# Recognition of an archaeal winged helix domain by a nanobody

The target is an ArnR1-like winged helix-turn-helix domain-containing protein from Archaea, possibly just one domain of it. The site is a largely helical surface with an adjoining N-terminal loop, where hydrophobic side chains lie among polar ones.

Target sequence: MNNPGLKTLLSILQQIKQKEPITFYQLSLMRSRAYGLVSRYLKFCLKNQLIEIHSQHKGRGPYPSKKYQLSPKGHQLINIFEEEKQ

Starting nanobody (VHH): EVQLVESGGGVVQPGGSLRLSCAASGFILSDVLSYWYRQAAGIERELIATILDTGVTLYVDSVKGRFTISRDNSENTMYLQMNSLRAEDTGLYYCARPPSRYSLRSYWGQGTLVTVSS

This is the structural model for those sequences.
Amino acid sequence: MNNPGLKTLLSILQQIKQKEPITFYQLSLMRSRAYGLVSRYLKFCLKNQLIEIHSQHKGRGPYPSKKYQLSPKGHQLINIFEEEKQ
Amino acid sequence: EVQLVESGGGVVQPGGSLRLSCAASGFILSDVLSYWYRQAAGIERELIATILDTGVTLYVDSVKGRFTISRDNSENTMYLQMNSLRAEDTGLYYCARPPSRYSLRSYWGQGTLVTVSS
Repeated sequence: MNNPGLKTLLSILQQIKQKEPITFYQLSLMRSRAYGLVSRYLKFCLKNQLIEIHSQHKGRGPYPSKKYQLSPKGHQLINIFEEEKQ
Repeated sequence: EVQLVESGGGVVQPGGSLRLSCAASGFILSDVLSYWYRQAAGIERELIATILDTGVTLYVDSVKGRFTISRDNSENTMYLQMNSLRAEDTGLYYCARPPSRYSLRSYWGQGTLVTVSS
């Protein structure tokens, strides 16, 4: 069973939209350091083209960190909620 | 012209099943995401299920395991199979699609009524 719950998926996409471009670590902090959950959801979102890699920047450590943003498809998915508010 | 037409609603007993249909015209269903809402009287619409253009399905917890969204591309039709129905599932069910390269706005059908009562 690998498909995420829709409510949690939408919540994560909204957090990415709010703070994009965002790293895995930054998003995990917003999710109470739920690294496993965030990792699984980011992999799902990349596979289904709901998010895309914006950039890759060298952080303080030896490894570059990826920054993510919503893809056009990701924006389509969350626009459902946002249209109801207008 | 873009149209979405829901059908298959009715009155069923608790524990029963219904299959809703959403016939699309004016666009190809498999090119876009599609989703089902429901709305009970006096309550905000609730997004309950979506099917991605890839065929991947996603559900809210309240229907997961009981409802199944599917798509028949040859008929350009989306379905919602509803099993183990409960009184709280009563409401108007709408299918919808978000804005796309074919249109700058979301489209909705008129809804089909599902009543779960003994």

Numbering is sequential along each chain and follows no antibody scheme. All structures and effects on binding are computed predictions, not measurements.

At the start, the binder's CDR1 loop rests on target Gln76, Leu77 and Ile80. CDR2 reaches target Leu6, Phe44, Asn48 and Lys73, while CDR3 meets target Gln76 and Glu83. Each design makes substitutions in the baseline, the best binder so far, and only predicted improvements are carried forward.

## 1. Val56→Arg and Pro98→Leu

Val56 in CDR2 touches target Phe44, and Pro98 in CDR3 touches target Gln76. In silico, the pair should lower affinity. No reliable pose emerges. A charge may sit poorly beside the aromatic ring, but either substitution could be responsible.

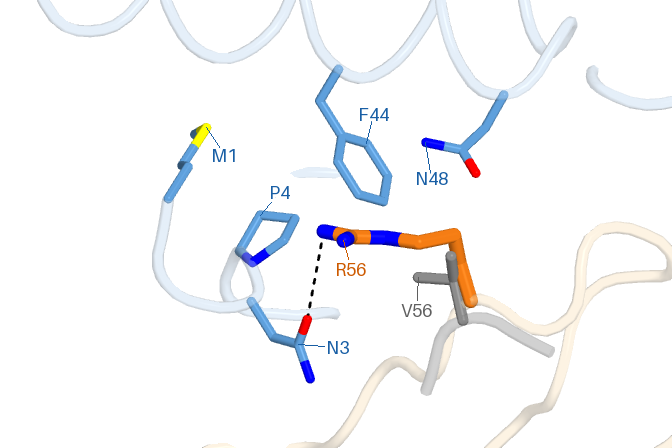
Val56→Arg near target Asn3, Phe44 and Asn48, with the old side chain gray, the new one orange and target residues blue. Here and below, any dashes link polar atoms that lie close in one sampled model; the discussion ignores those that don't recur across predictions.

## 2. Pro99→Ala

The backbone of Pro99 in CDR3 hydrogen-bonds to target Gln76. Relative to the baseline, alanine seems to leave modelled complex formation unaffected. It makes no lasting contact, but gains elsewhere, including binder Leu33 against target Ile80, may compensate.

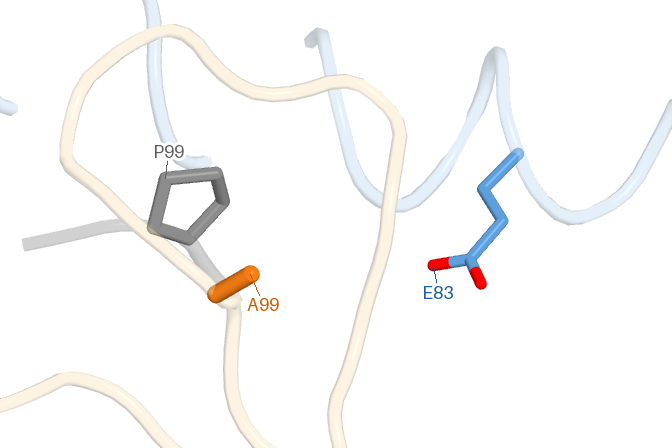
Pro99→Ala, shown with target Glu83.

## 3. Leu33→Arg and Tyr35→Phe

In CDR1, Leu33 lies against target Gln76 and Leu77, and Tyr35 against target Ile80. The computed verdict is a severely impaired binder. Its placement is uncertain. Burying a charge beside target Leu77 is a plausible cause, although the lost hydroxyl may also matter.

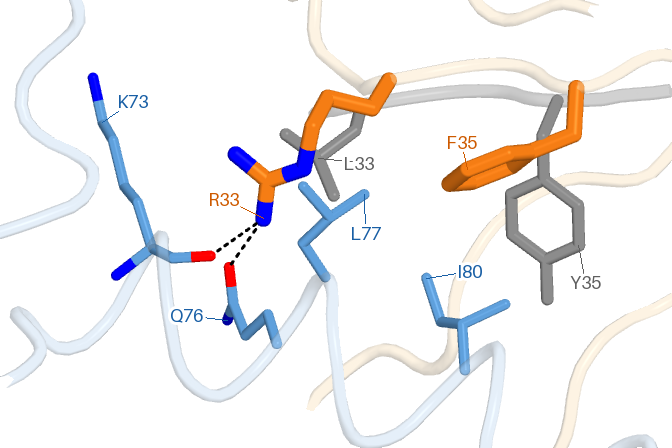
Leu33→Arg and Tyr35→Phe with target Lys73, Gln76, Leu77 and Ile80.

## 4. Arg105→Gly and Ser106→Gly

In CDR3, Arg105 grazes target Glu83 and Ser106 hydrogen-bonds to it. Predicted binding after both substitutions is about the same. Neither glycine holds a contact, suggesting that these polar interactions contribute little, perhaps because water competes for them.

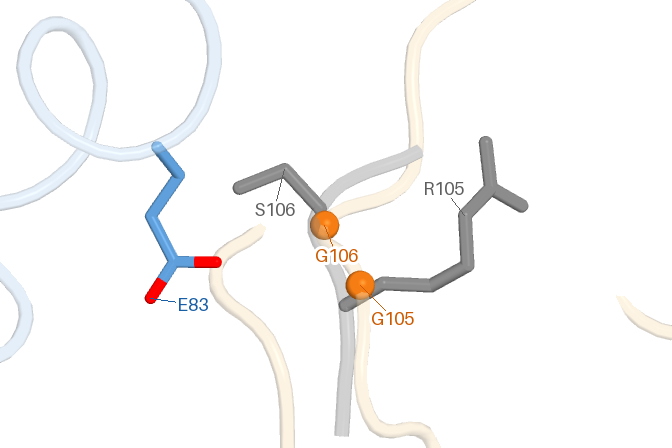
Arg105→Gly and Ser106→Gly with target Glu83.

## 5. Val56→Ile

Val56 rests on target Phe44. Against the baseline, isoleucine is computed to be roughly equivalent. It meets the same ring, and its extra carbon finds no new partner.

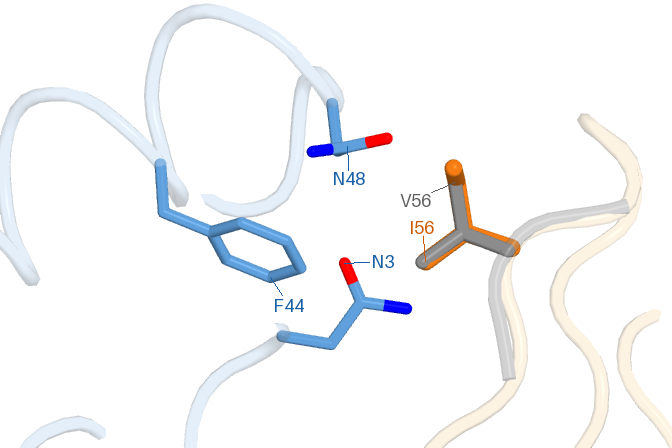
Val56→Ile with target Asn3, Phe44 and Asn48.

## 6. Leu52→Phe and Arg101→His

Leu52 in CDR2 touches target Asn48, while Arg101 in CDR3 has no regular partner. In predicted binding, the pair is an improvement and becomes the baseline.

Phe52 reaches target Phe44, Asn48, Leu50 and Lys73, His101 stays unengaged, and binder Pro99 loses its hydrogen bond. The broad ring probably covers hydrophobic surface that leucine misses, though neither substitution is tested alone.

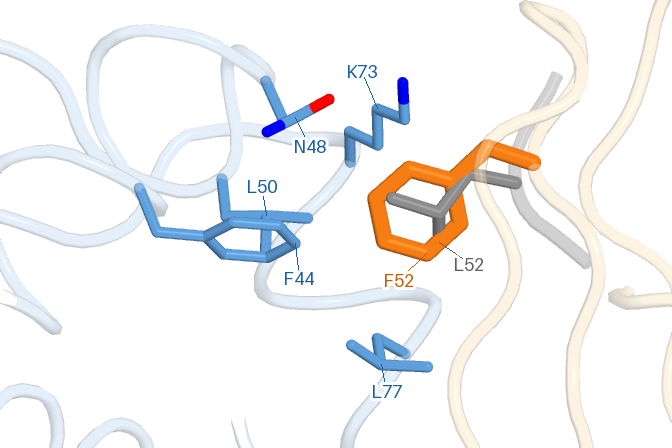
Leu52→Phe with target Phe44, Asn48, Leu50, Lys73 and Leu77.

## 7. Pro98→Val

Pro98 sits against target Gln76. In silico, valine here should reduce affinity. It touches target Gln76 and Ile80, but binder Tyr37 loses its contact with that isoleucine. The new packing may come at the expense of the old.

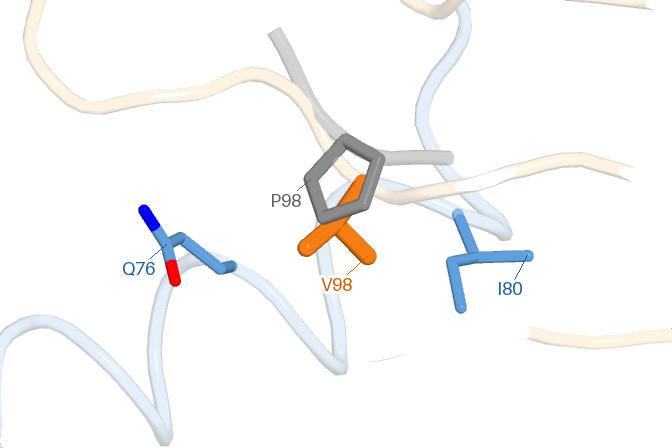
Pro98→Val with target Gln76 and Ile80.

## 8. Leu33→Phe

Leu33 now contacts target Lys73, Gln76 and Leu77. In the model, phenylalanine seems to favor complex formation, and it joins the baseline.

Phe33 keeps the same partners. Binder Tyr35 gains a hydrogen bond to the backbone of target Leu77, binder Phe52 reaches that leucine, and framework Val60 meets target Lys7. The ring may fill this space more fully and help seat its neighbors.

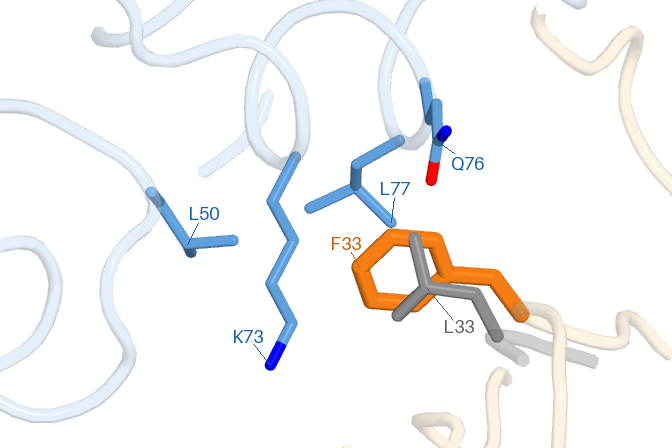
Leu33→Phe with target Leu50, Lys73, Gln76 and Leu77.

## 9. Val32→Asp

Val32 in CDR1 has no persistent contact. The prediction is an essentially equivalent binder. Asp32 and the backbone of binder Pro99 both hydrogen-bond to target Gln76, but the cost of stripping water from these groups may cancel the benefit.

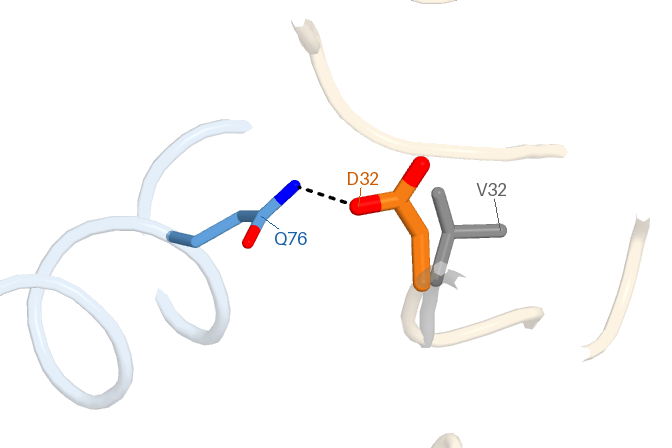
Val32→Asp with target Gln76.

## 10. Leu58→Asp and Arg105→Lys

Leu58 in CDR2 nestles among target Asn3, Pro4, Leu6 and Phe44, while Arg105 brushes target Glu83. Binding is expected to be much weaker. No dependable pose is found. A carboxylate in this largely nonpolar patch seems a likelier cause than the conservative change to lysine.

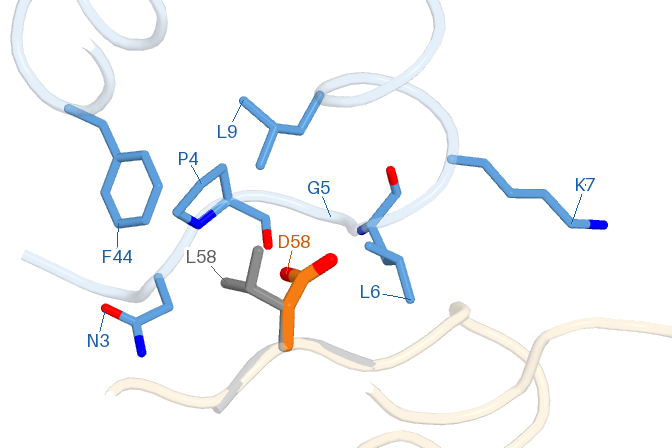
Leu58→Asp, laid onto the earlier design's pose, with target Asn3, Pro4, Leu6 and Phe44.

## 11. Pro98→Tyr and Pro99→Lys

Pro98 now only skims target Gln76 and Ile80, while Pro99 rests on target Asn79 and Ile80. The computed comparison with the baseline comes out about even. Tyr98 takes up the latter contacts and Lys99 merely grazes target Asn79, so one position apparently stands in for the other.

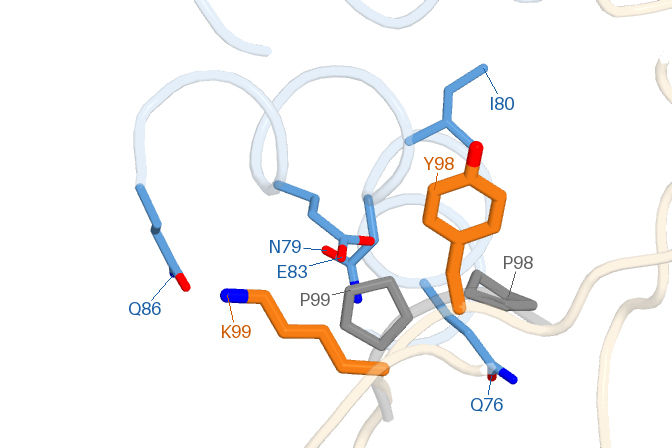
Pro98→Tyr and Pro99→Lys with target Gln76, Asn79, Ile80 and Glu83.

## 12. Tyr35→Val

Tyr35 lies on target Leu77 and Ile80 and hydrogen-bonds to the leucine's backbone. For predicted binding, valine is neither a clear gain nor a clear loss. It scarcely reaches target Ile80, but binder Phe33 now contacts that residue and binder Tyr37 hydrogen-bonds to its backbone, possibly making up the difference.

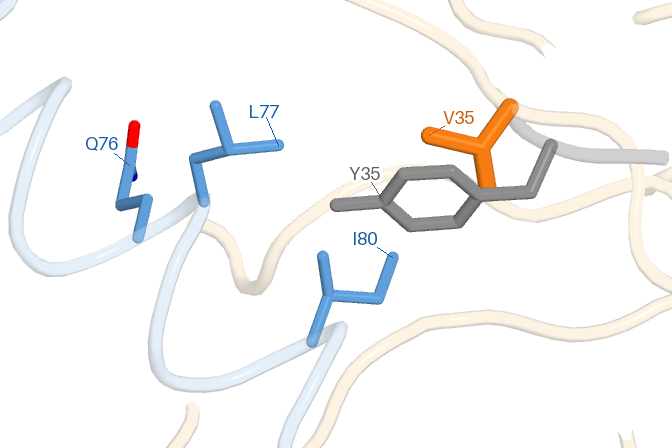
Tyr35→Val with target Gln76, Leu77 and Ile80.

## 13. Phe33→Asp and Pro98→Gln

Phe33 presses against target Lys73, Gln76 and Leu77, while Pro98 lightly touches target Gln76 and Ile80. In silico, the substitutions should lower affinity sharply. The complex cannot be modelled with confidence. Trading the ring for a small charged group probably forfeits packing, though Gln98 may contribute.

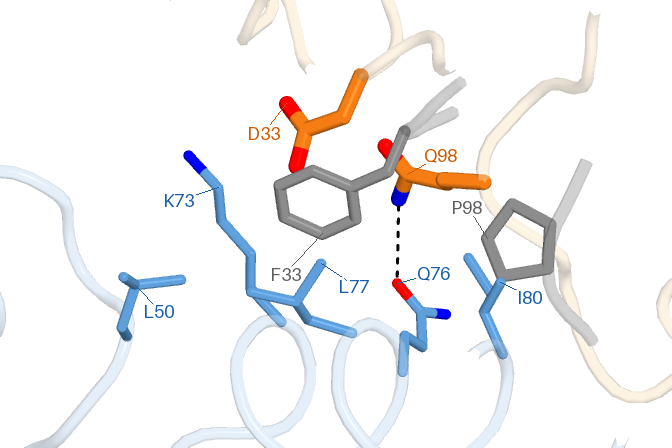
Phe33→Asp and Pro98→Gln with target Lys73, Gln76, Leu77 and Ile80.

## 14. Phe33→Leu and Arg105→Lys

Phe33 spans target Lys73, Gln76 and Leu77, and Arg105 just reaches target Glu83. The pair seems to disfavor modelled complex formation. Lys105 keeps the faint contact, but Leu33 misses target Gln76 and binder Tyr35 loses its hydrogen bond. This mirrors design 8 and points to position 33.

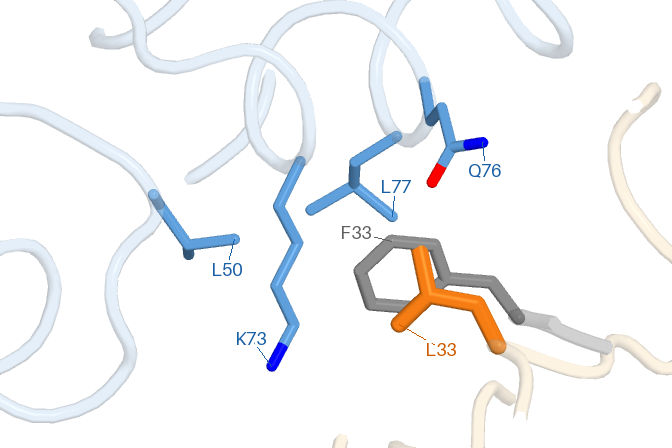
Phe33→Leu with target Leu50, Lys73, Gln76 and Leu77.

## 15. Phe33→Gly and His101→Ser

Phe33 covers the same helical patch, while His101 grazes target Gln76. The computed verdict is a greatly impaired binder, with no trustworthy pose. Glycine probably leaves a gap and loosens CDR1, although its effect is not separated from that of serine.

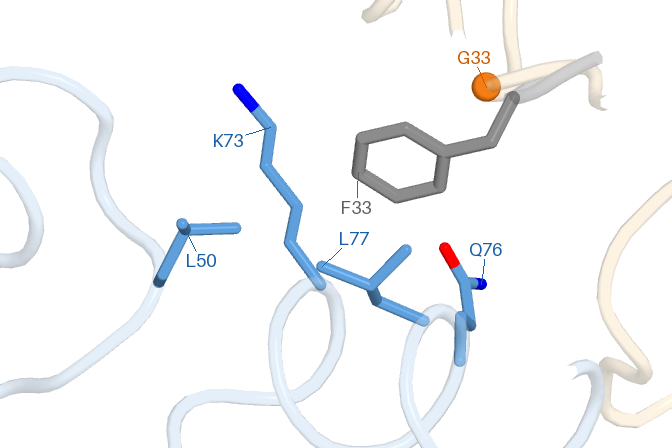
Phe33→Gly with target Leu50, Lys73, Gln76 and Leu77.

## 16. Phe33→Ile and Arg105→Tyr

Phe33 meets target Lys73, Gln76 and Leu77, and Arg105 skims target Glu83. Predicted binding after these substitutions is weaker. Ile33 loses target Gln76 and Tyr105 remains peripheral. Despite new contacts elsewhere, a branched aliphatic side chain appears to be an incomplete replacement for the ring.

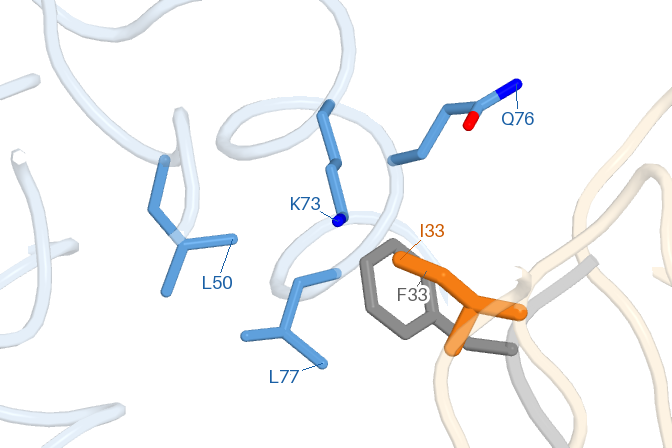
Phe33→Ile with target Leu50, Lys73, Gln76 and Leu77.

## 17. Phe33→Ile and Pro99→Tyr

Phe33 occupies its patch around target Leu77, and Pro99 contacts target Asn79 and Ile80. Against the baseline, the design is computed to be worse.

Ile33 only brushes target Gln76, Tyr99 finds no stable partner, and binder Tyr35 leaves target Leu77. Binder Tyr102 reaches target His75 and Asn79, suggesting a rearrangement that does not repay the lost packing.

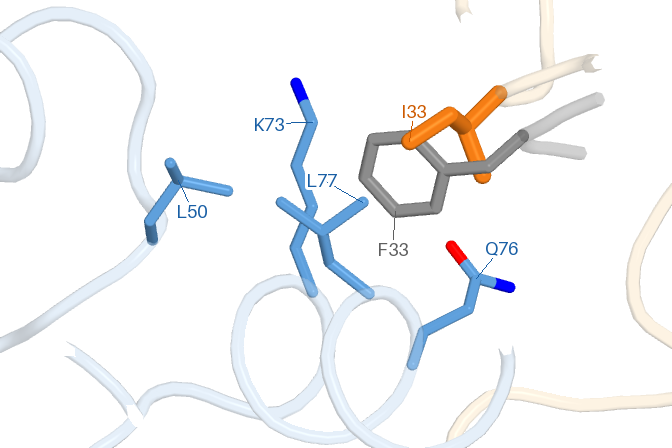
Phe33→Ile, shown with target Leu50, Lys73, Gln76 and Leu77.

## 18. Arg105→Ser

Arg105 makes glancing contact with target Glu83. In silico, serine should not appreciably alter affinity. It touches the glutamate just as lightly, which suggests, as in design 4, that the positive charge is dispensable.

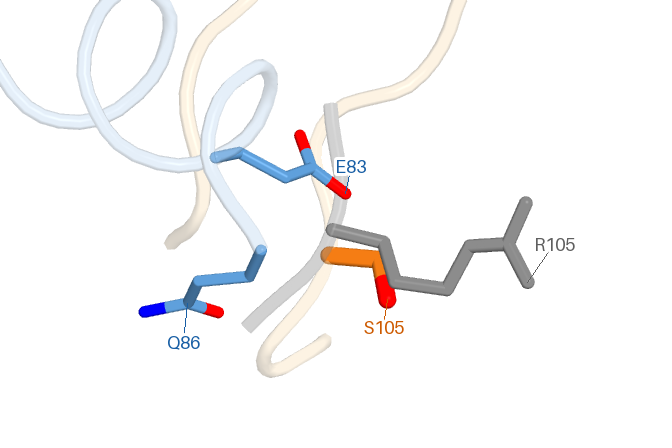
Arg105→Ser with target Glu83 and Gln86.

## 19. Thr57→Ala and Pro98→Asn

The backbone of Thr57 in CDR2 hydrogen-bonds to target Asn3, and Pro98 skims target Gln76 and Ile80. In predicted binding, the pair improves on the baseline and is kept.

Ala57 only grazes target Asn3, as Asn98 does target Gln76, while framework Leu47 gains contact with target Phe81. These contacts do not clearly explain the gain, and neither substitution can be credited alone.

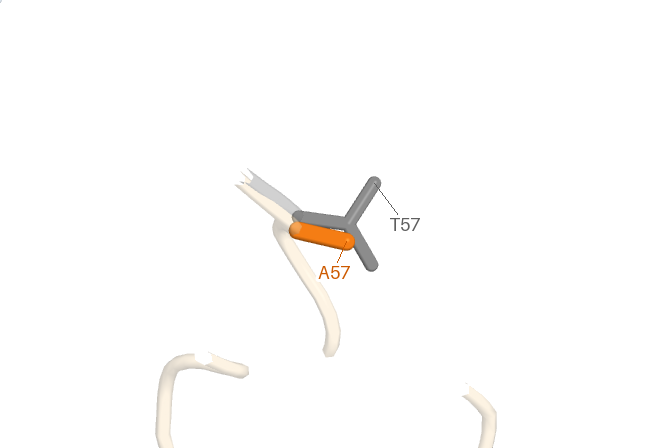
Thr57→Ala, with no target residue close enough to be drawn.

## What this target wants from a binder

Design 19 is the best overall, carrying Leu33→Phe, Leu52→Phe, Thr57→Ala, Pro98→Asn and Arg101→His. It is predicted to bind far better than the start, with moderate confidence in the modelled interface.

Final sequence: EVQLVESGGGVVQPGGSLRLSCAASGFILSDVFSYWYRQAAGIERELIATIFDTGVALYVDSVKGRFTISRDNSENTMYLQMNSLRAEDTGLYYCARNPSHYSLRSYWGQGTLVTVSS

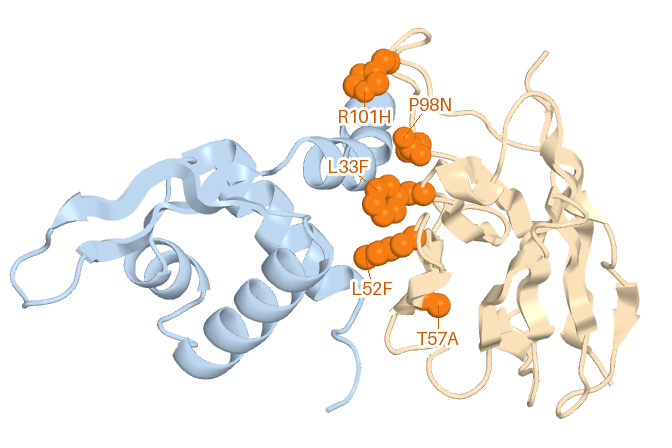
The final complex, with the target pale blue, the binder pale orange and side chains that differ from the start as orange spheres.

The predictions favor broad hydrophobic coverage. The clearest preference is for phenylalanine at binder position 33, against target Lys73, Gln76 and Leu77. Another at 52 appears to suit target Phe44, Leu50 and Leu77, though its evidence comes from a paired substitution. Aliphatic side chains extend the cover: valine or isoleucine at 56 on target Phe44, and leucines at 47 and 58 around target Leu6.

Binder Asp53 retains a salt bridge to target Lys73, and binder Tyr37 and Tyr59 hydrogen-bond to target Glu84 and the Leu6 backbone, respectively, but none is tested by substitution. Binder positions 32, 35, 99, 105 and 106 each tolerate some change, while results at 98 are mixed.

The predictions argue against smaller side chains at 33, against valine at 98 and, on the evidence of paired substitutions, against charge at 33, 56 or 58.